Researcher: The target is large ribosomal subunit protein bL9 from Desulfovibrionaceae: MQIILRADVDTLGRLGEIITVKAGYGRNFLIPQGLAMLATESNKRVFANERKKLQAQRDHLKAAADTLAAKINAAVVAVEVRVGEGDRLYGSVTSADICAALAKIIGEEVDRKLLLLDAPIKALGKYEVAFKLHPDVTATCVVKVYRQGGSAADLDVAEEAAPEAEAPAEAAPEVAPEAAVE

The starting nanobody, numbered sequentially along its chain, is: QVQLQESGGGLVQAGGSLRLSCTASGRTFSDYSMGWFRQAPGKDREFVAAISFSGRTTDNAGSVKGRFTISRDNAKNTVYLQMNSLKPEDTAVYYCAAASKYRLGGPDAYDYWGQGTQVTVSS

Backbone model:
């Protein structure tokens, strides 16, 4: 069936696009939710009369997401964790942990389902994570995962730690014989 | 698997400028945070600059702050290091490195490395 979108719908299209969908999806989901209307000549005229209102609603939603994105982009989230044997994390830092810490910084809660984190964080360090707040709006924030009894500021210094000095083989072969002399 | 190729090194007079490039091949470049490191003769490899996978977050070593700028172009799979006001002590082999998407830095940040490009700053 052909439908007119009344809103931007992720994976389908943008406001005002005419697309073809399976009849069950259109009749039982999109149309009842107000997300679409059947692409008849009568409904094309109805959409033309409503277009400015629908565009204003879409623009308002995006503006709200942009405002939230600005707060998230400026945020640095610090999460204190317990480390166990051999400095392994005792558990992990989850989306819920990050969002809880973020909410304290920006003064509002962000739905953890918006956080694009493939797997919980299981190591100390400094990270950048992304939020998809709107189909057209993505924000990022810095996350510092530091050990209990330590400081998040230590991570800024620890980024220069020795493991980064064990770099590629080209440097290593030249250094290995020379390092024994040096 | 990602392969990194540096370019843009060379000889430059003190006070001069140079722009290094690092082009990535293989896996999607936007999956990686990128960094620049350098190693002078007889010294340990040191951190120079890092940029997040999104390009929004950067970090610079104190010794190069204000003089070096890291940037990236995800469409060209390339990271850049713009080096201004170069000093003889900046003479080193400069290495491009890549880390997992979320990592900016830390004890074990970088998994993939380029072969290096020589930068020589004459006095």
């Amino acid at each position: 069936m052909q439908i007119i979108l009344r809103a931007d719908v992720d994976t389908l299209g943008r406001l005002g696009e005419i697309i073809t969908v399976k009849a069950g999806y259109g009749r039982n989901f999109l149309i009842p939710q107000g997300l679409a209307m059947l692409a008849t000549e009568s409904n094309k005229r109805v959409f033309a009369n409503e277009r400015k209102k629908l565009q204003a609603q879409r623009d308002h939603l995006k503006a709200a997401a942009d405002t939230l994105a600005a707060k998230i982009n400026a945020a640095v989230v610090a999460v204190e964790v317990r480390v166990g044997e051999g400095d392994r994390l005792y558990g992990s830092v989850t989306s819920a942990d990050i969002c809880a810490a973020l909410a304290k910084i920006i003064g509002e809660e962000v739905d953890r389902k918006l956080l694009l984190l493939d797997a919980p964080i299981k190591a100390l360090g400094k990270y950048e994570v992304a939020f998809k707040l709107h189909p057209d709006v993505t924000a990022t924030c810095v996350v510092k995962v530091y050990r209990q009894g330590g400081s998040a500021a230590d991570l800024d210094v620890a980024e220069e730690a020795a493991p980064e000095a064990e770099a590629p083989a080209e440097a290593a072969p030249e250094v290995a014989p020379e390092a024994a002399v040096e | 698997q990602v392969q990194l190729q540096e370019s843009g090194g060379g000889l430059v007079q003190a006070g001069g400028s140079l722009r290094l490039s690092c082009t990535a091949s293989g896996r999607t470049f936007s999956d990686y945070s990128m960094g620049w490191f350098r190693q002078a003769p007889g010294k340990d490899r040191e951190f120079v600059a890092a940029i997040s996978f999104s390009g929004r977050t950067t970090d610079n070593a104190g010794s190069v702050k204000g003089r070096f700028t890291i940037s990236r172009d995800n469409a060209k799979n390339t990271v850049y290091l713009q080096m201004n006001s170069l000093k003889p002590e900046d003479t080193a082999v400069y290495y491009c490195a890549a880390a997992s998407k979320y990592r900016l830095g830390g004890p074990d940040a970088y998994d993939y490395w380029g072969q290096g490009t020589q930068v020589t700053v004459s006095s």

Modeller: All structures and binding outcomes here are predictions, with no affinity measurements behind them.

Researcher: The first candidate is Pro107Arg, in the nanobody's CDR3. The proline only grazes target Glu164. What happens?

Modeller: Predicted affinity is essentially unchanged, so the starting design remains the reference. The pose shifts and the arginine merely brushes target Glu160. Its charge apparently finds no firm partner here.

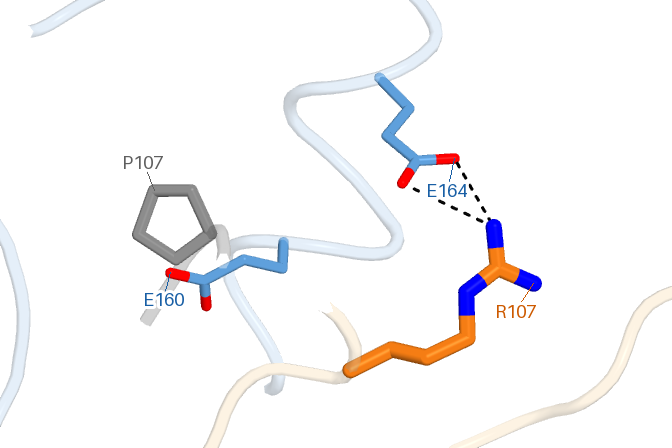
Pro107Arg near target Glu160 and Glu164, with the old side chain gray, the new one orange and target residues blue. These views use one predicted model apiece and draw its polar contacts as dashes; the text counts only contacts that most of the models share.

Researcher: What about Phe53Leu with Asp59Lys, in CDR2? Phe53 rests against target Glu128, and Asp59 forms a salt bridge with target Lys126.

Modeller: The pair is expected to hurt badly, and no reliable pose emerges. Facing Lys126 with another lysine would turn attraction into repulsion, though losing the aromatic ring may also matter.

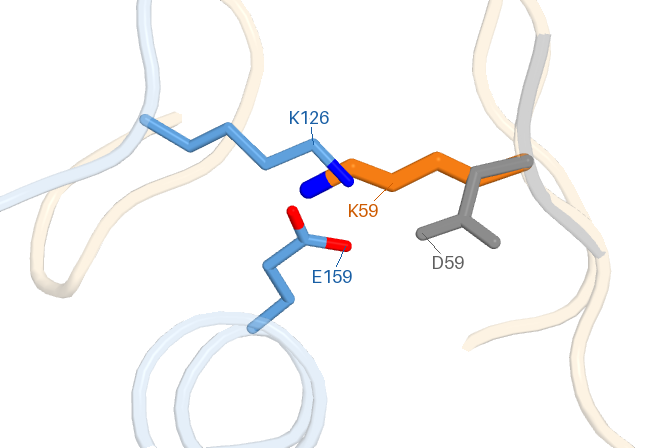
Asp59Lys with target Lys126 and Glu159.

Researcher: Suppose that salt-bridging position takes Asp59Glu, alongside Tyr110Trp in CDR3, where the tyrosine has no lasting target contact.

Modeller: This is a better predicted binder and becomes the reference. Glu59 keeps the bridge and also packs against Lys126, despite lying near the target's negative Asp156. The pose shifts, adding backbone hydrogen bonds from binder Thr57 to Glu128 and binder Gly105 to Lys126. Trp110 makes no lasting contact either, but the two edits' effects can't be separated.

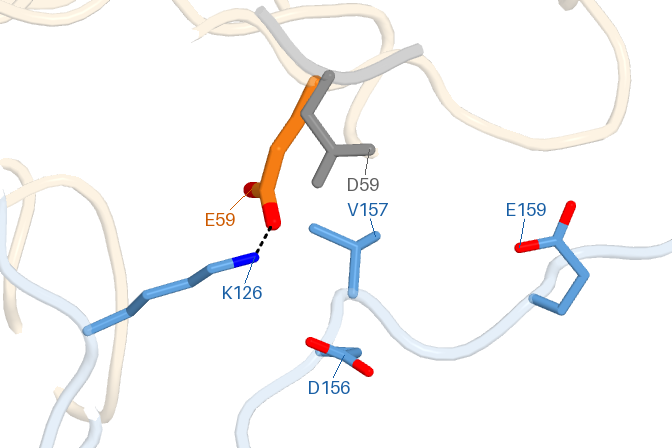
Asp59Glu with target Lys126, Asp156 and Glu159.

Researcher: Next come Ser52Gly, Ser54Thr and Glu59Asp, all in CDR2. Both serines hydrogen-bond to target Glu128, while Glu59 pairs with target Lys126.

Modeller: Predicted affinity increases, and all three edits enter the reference. Gly52 almost loses touch with Glu128, but Thr54 hydrogen-bonds to it through both backbone and side chain, and packs against it and target Thr140. Asp59 retains the bridge. Threonine's extra methyl may improve the fit, although that edit isn't isolated.

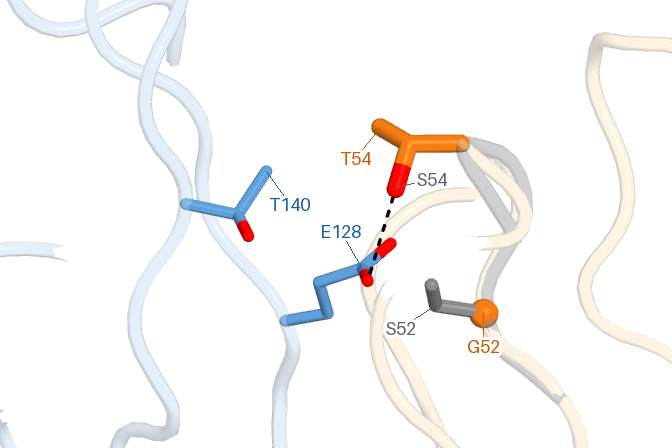
Ser54Thr and Ser52Gly with target Glu128 and Thr140.

Researcher: And Thr57Ser? This CDR2 threonine lies against target Glu128 and hydrogen-bonds to it through backbone and side chain.

Modeller: It is less likely to bind, by the model, so Thr57 stays. Serine keeps the same contacts, but the pose moves and binder Tyr102 loses a hydrogen bond to the backbone of target Leu116. Threonine's branching may steady the loop; the local contacts don't explain the drop.

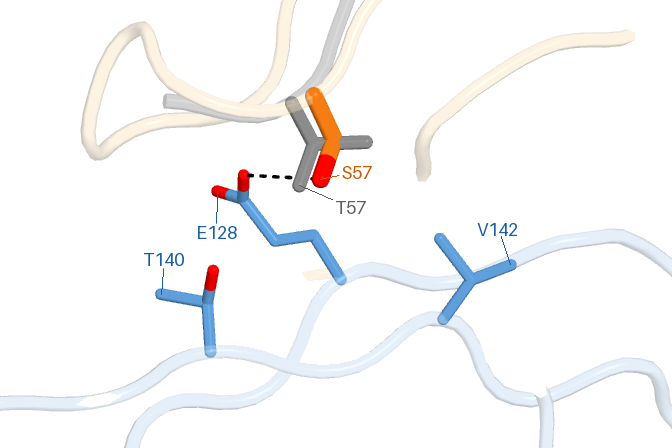
Thr57Ser with target Glu128, Thr140 and Val142.

Researcher: Take Thr57Lys at that Glu128 contact, plus Leu104Gly and Gly105Ala in CDR3. Leu104 pairs its backbone with target Lys126 and packs along Lys126, Tyr127 and Glu128. Gly105 lightly touches Lys126 and its surroundings.

Modeller: The result is a much poorer predicted binder, with no dependable pose. Lysine lacks threonine's hydroxyl, glycine gives up leucine's packing, and alanine adds bulk beside the target's strand. Any of these could be responsible.

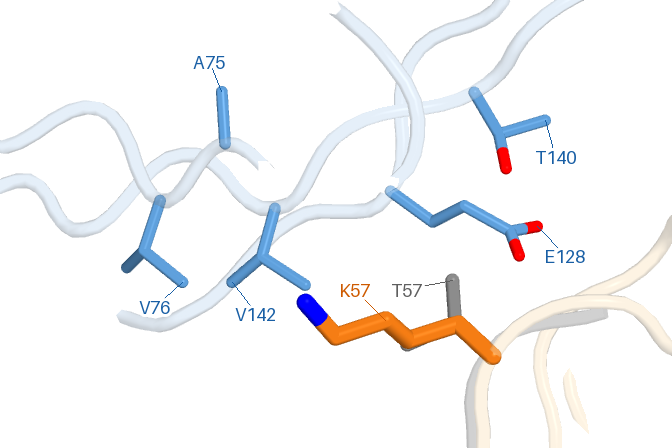
Thr57Lys with target Glu128, Thr140 and Val142.

Researcher: How does Leu104Tyr do alone, replacing the leucine that lies along the target's Lys126 to Glu128 strand?

Modeller: Predicted affinity decreases sharply, and the model can't place the nanobody with confidence. The larger, stiffer ring may not fit this reference's arrangement.

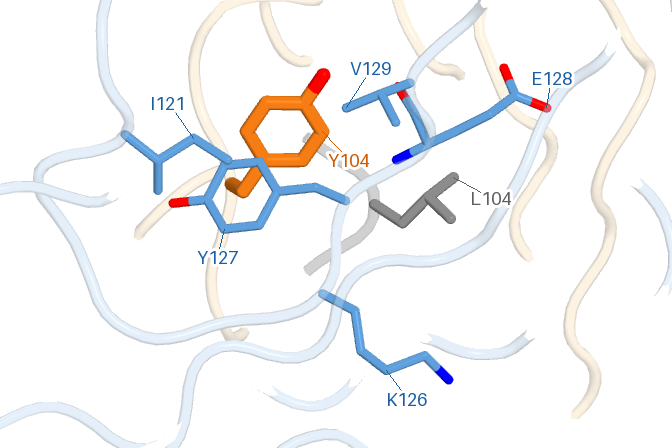
Leu104Tyr with target Lys126, Tyr127 and Glu128.

Researcher: Now Phe53Leu, Asp59Glu and Pro107Tyr. The backbone of Phe53 hydrogen-bonds to target Glu128, Asp59 bridges to Lys126, and Pro107 skims Leu124.

Modeller: This candidate is far less likely to bind, by the model, and has no settled pose. Glutamate at 59 appeared in an earlier gain, so suspicion leans toward the lost phenylalanine or the bulky tyrosine, without singling out either.

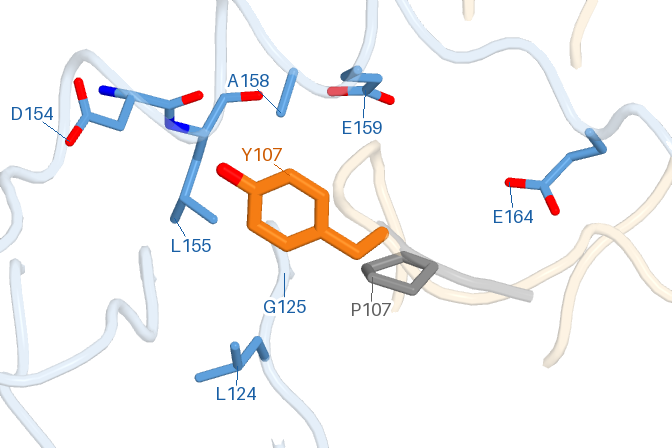
Pro107Tyr with target Leu124, Gly125 and Glu159.

Researcher: What if Gly52Ser, Leu104Tyr and Pro107Arg come together? Gly52 hardly reaches target Glu128, Leu104 lines the strand, and Pro107 skims target Leu124.

Modeller: Together they are expected to help, and this becomes the reference. In a shifted pose, Ser52 hydrogen-bonds to Glu128 again, Tyr104 keeps leucine's strand contacts, and Arg107 forms a salt bridge with target Asp87. Binder Arg56 gains hydrogen bonds to the backbones of target Asn73 and Thr140. Neither Tyr104 nor Arg107 helped alone in earlier designs, so their value seems to depend on their surroundings.

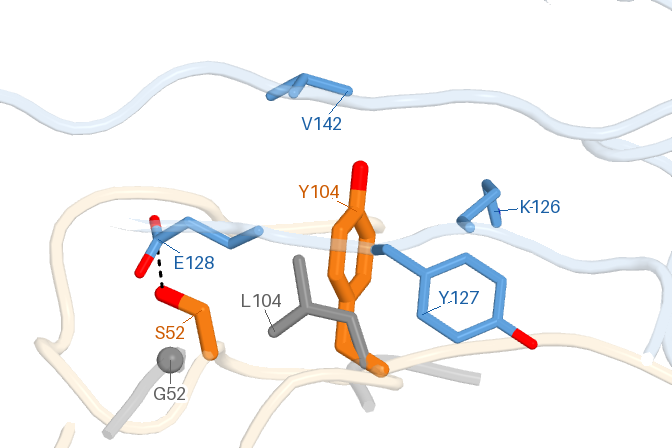
Leu104Tyr and Gly52Ser with target Lys126, Tyr127 and Glu128.

Researcher: Consider Gly105Leu. The glycine now shares a backbone hydrogen bond with target Lys126.

Modeller: That single edit is expected to hurt greatly, leaving no convincing pose. Glycine probably lets CDR3 approach the strand closely, or adopt a bend that leucine resists.

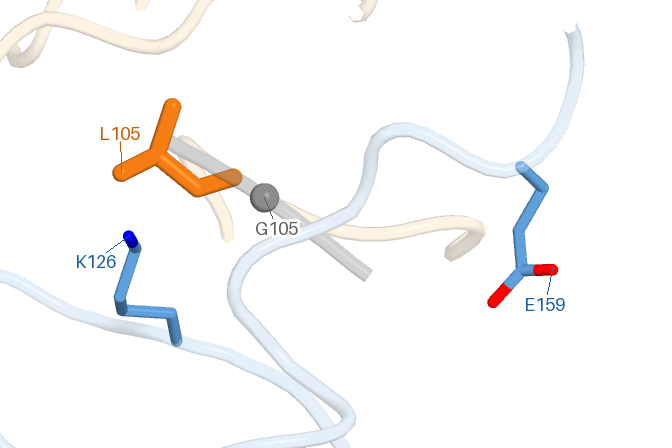
Gly105Leu with target Lys126 and Glu159.

Researcher: Then Ser52Gly, Asp59Glu and Tyr102Ile? Ser52 bonds to target Glu128 and Asp59 to Lys126. In CDR3, Tyr102 pairs its backbone with Glu128, packs against target Leu117 and Asp118, and hydrogen-bonds to Leu116's backbone.

Modeller: Predicted affinity decreases steeply, with no trustworthy pose. The first two edits have each featured in gains, which points tentatively to isoleucine, a branched side chain unable to hydrogen-bond.

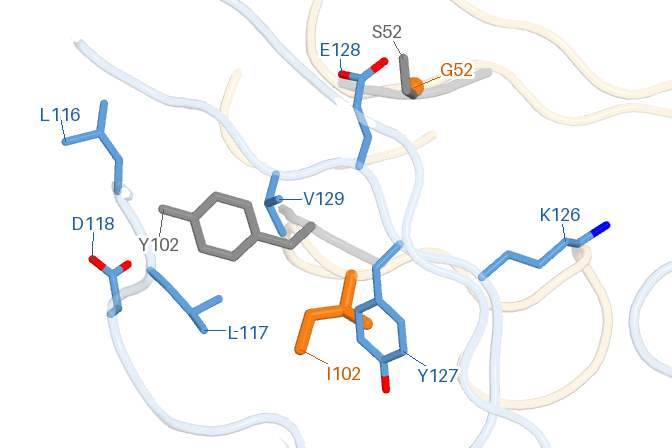
Tyr102Ile and Ser52Gly with target Leu117, Asp118 and Glu128.

Researcher: Another candidate has Arg56His, Arg103Tyr and Tyr104Asp. Arg56, in CDR2, bonds to target Asn73 and Thr140. Arg103 bonds to target Leu124's backbone and leans on Tyr127, while Tyr104 covers the strand.

Modeller: It is a far poorer predicted binder, lacking a reliable pose. Both arginines' long hydrogen-bonding arms disappear, and aspartate brings negative charge near Glu128. The overall shift toward negative charge may suit this acidic surface badly.

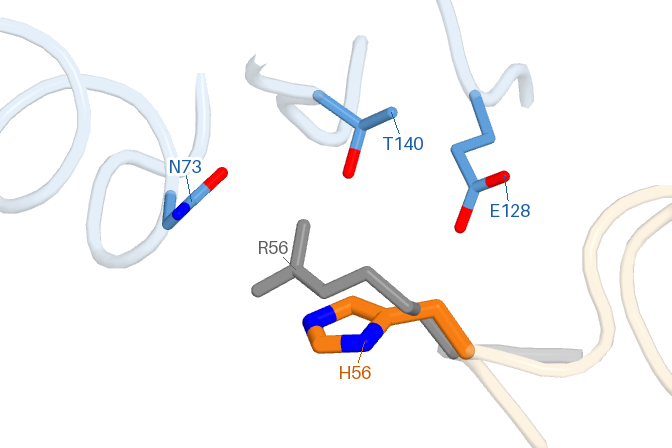
Arg56His with target Asn73, Glu128 and Thr140.

Researcher: How about Asp59Glu with Tyr104Gln? Asp59 pairs with target Lys126, and Tyr104 packs from there to Glu128.

Modeller: Binding becomes much less likely, by the model, and the pose is unresolved. Glutamine may cover the strand less well than an aromatic ring, although the longer acid could also be unsuitable in this design.

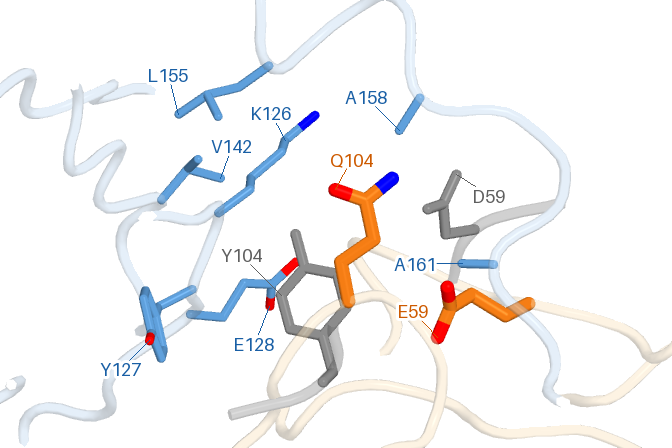
Tyr104Gln and Asp59Glu with target Lys126, Tyr127 and Glu128.

Researcher: Next are Asp59Ala, Tyr102Lys and Arg103Lys. The old residues contact target Lys126, the Leu116 to Asp118 loop plus Glu128, and Leu124 plus Tyr127, respectively.

Modeller: These are expected to hurt severely, and no clear pose survives. Alanine can't form the salt bridge, and the lysines replace flat groups with flexible chains. The blame can't be divided among them.

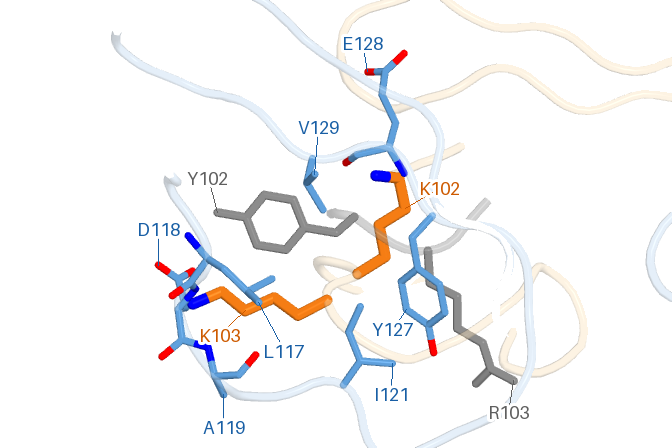
Tyr102Lys and Arg103Lys with target Leu117, Asp118 and Tyr127.

Researcher: And Thr57Ser, Gly105Trp and Asp108Phe? Thr57 bonds to target Glu128, Gly105 to Lys126, and CDR3's Asp108 has no consistent partner.

Modeller: There is a large decrease in predicted affinity, with no credible pose. Serine at 57 and a bulky residue at 105 were each unfavorable alone, so both may contribute. Phe108's role is unknown.

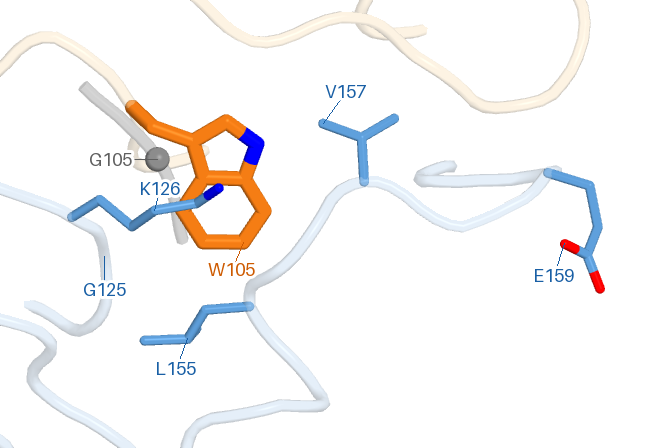
Gly105Trp with target Gly125, Lys126 and Glu159.

Researcher: What does Tyr102Asn do? The tyrosine reaches the target's Leu116 to Asp118 loop while its backbone pairs with Glu128.

Modeller: It gives a better predicted binder, which becomes the reference. Asn102 gives up the loop contacts, keeps the backbone pairing, and adds a side-chain hydrogen bond to Glu128's backbone. The pose shifts and binder Arg56 leaves target Asn73. A short polar side chain fastened to the strand seems worth more than the ring's wider reach.

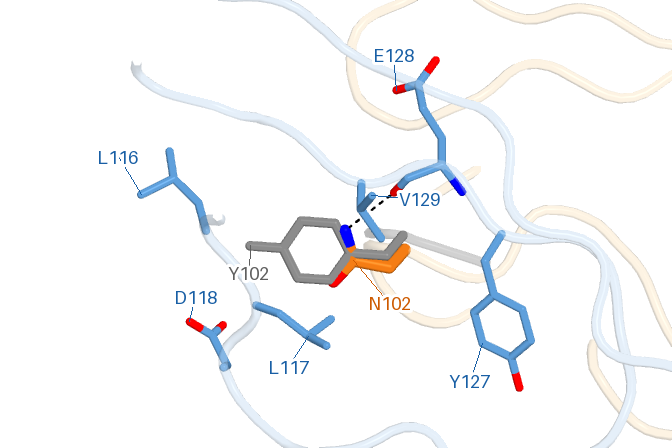
Tyr102Asn with target Leu117, Asp118 and Glu128.

Researcher: Suppose we have Asn102Tyr, Tyr104Leu and Asp111Ala in CDR3. Asn102 bonds to target Glu128's backbone, Tyr104 lies along the strand, and Asp111 has no stable contact.

Modeller: The candidate is considerably less likely to bind, by the model. In a shifted pose, Tyr102 regains target Leu117 and Asp118 but lacks asparagine's extra strand bond. Leu104 packs only against Lys126, and Ala111 finds no partner. A weaker hold on the strand is plausible, though removing Asp111 might also alter the loop.

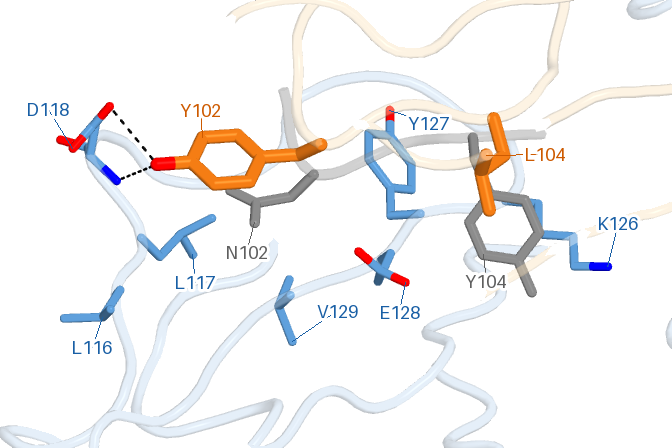
Asn102Tyr and Tyr104Leu with target Asp118, Lys126 and Glu128.

Researcher: What about Thr57Leu, Lys101Glu and Arg107His? Thr57 bonds to target Glu128, CDR3's Lys101 grazes Asp118, and Arg107 bridges to Asp87.

Modeller: Predicted affinity decreases greatly, and no firm pose is found. Leucine has no hydroxyl, glutamate could repel Asp118, and a mostly neutral histidine is unlikely to preserve the bridge.

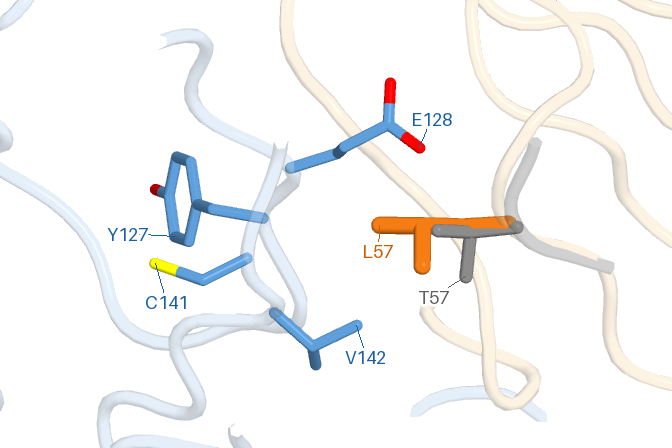
Thr57Leu with target Tyr127, Glu128 and Val142.

Researcher: Which design comes out best overall?

Modeller: The Tyr102Asn candidate, which also carries Ser54Thr, Leu104Tyr, Pro107Arg and Tyr110Trp relative to the start. It is a far better predicted binder than the starting nanobody, with moderate confidence in its interface. Its sequence is: QVQLQESGGGLVQAGGSLRLSCTASGRTFSDYSMGWFRQAPGKDREFVAAISFTGRTTDNAGSVKGRFTISRDNAKNTVYLQMNSLKPEDTAVYYCAAASKNRYGGRDAWDYWGQGTQVTVSS

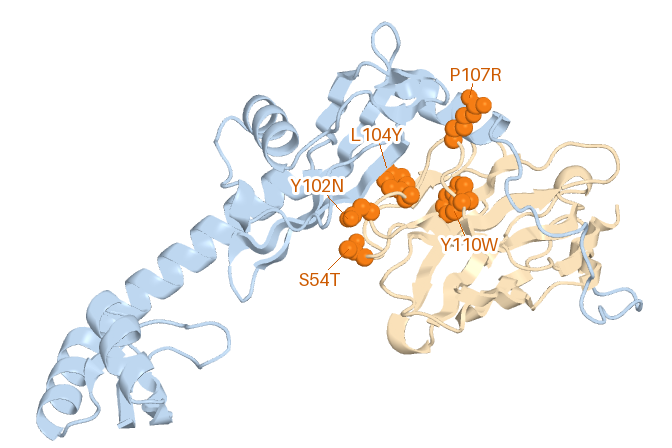
The final complex, with the target pale blue, the binder pale orange and side chains that differ from the start as orange spheres.

Researcher: So what does this target want from a binder?

Modeller: The predictions favor a grip on its Lys126 to Glu128 strand. CDR3 pairs backbones with it through Asn102, Tyr104 and Gly105, with a short polar side chain at 102, broad packing at 104 and no side chain at 105. CDR2 surrounds target Glu128 with hydroxyls from Ser52, Thr54 and Thr57, and offers an acid at 59 to target Lys126.

Around that core, binder Arg56 reaches target Thr138 and Thr140, Arg103 reaches Leu124 and Tyr127, and Arg107 pairs with Asp87. Framework Phe47, Tyr95 and Trp113 rest on the target's tail.

The predictions argue against bulk at 105 and trimming Thr57 to serine. Less certainly, since the edits came in groups, they disfavor losing the acid at 59, replacing the arginines, or putting a small or polar residue at 104. Even tyrosine there is favored only in combination, so each edit needs judging alongside its neighbors.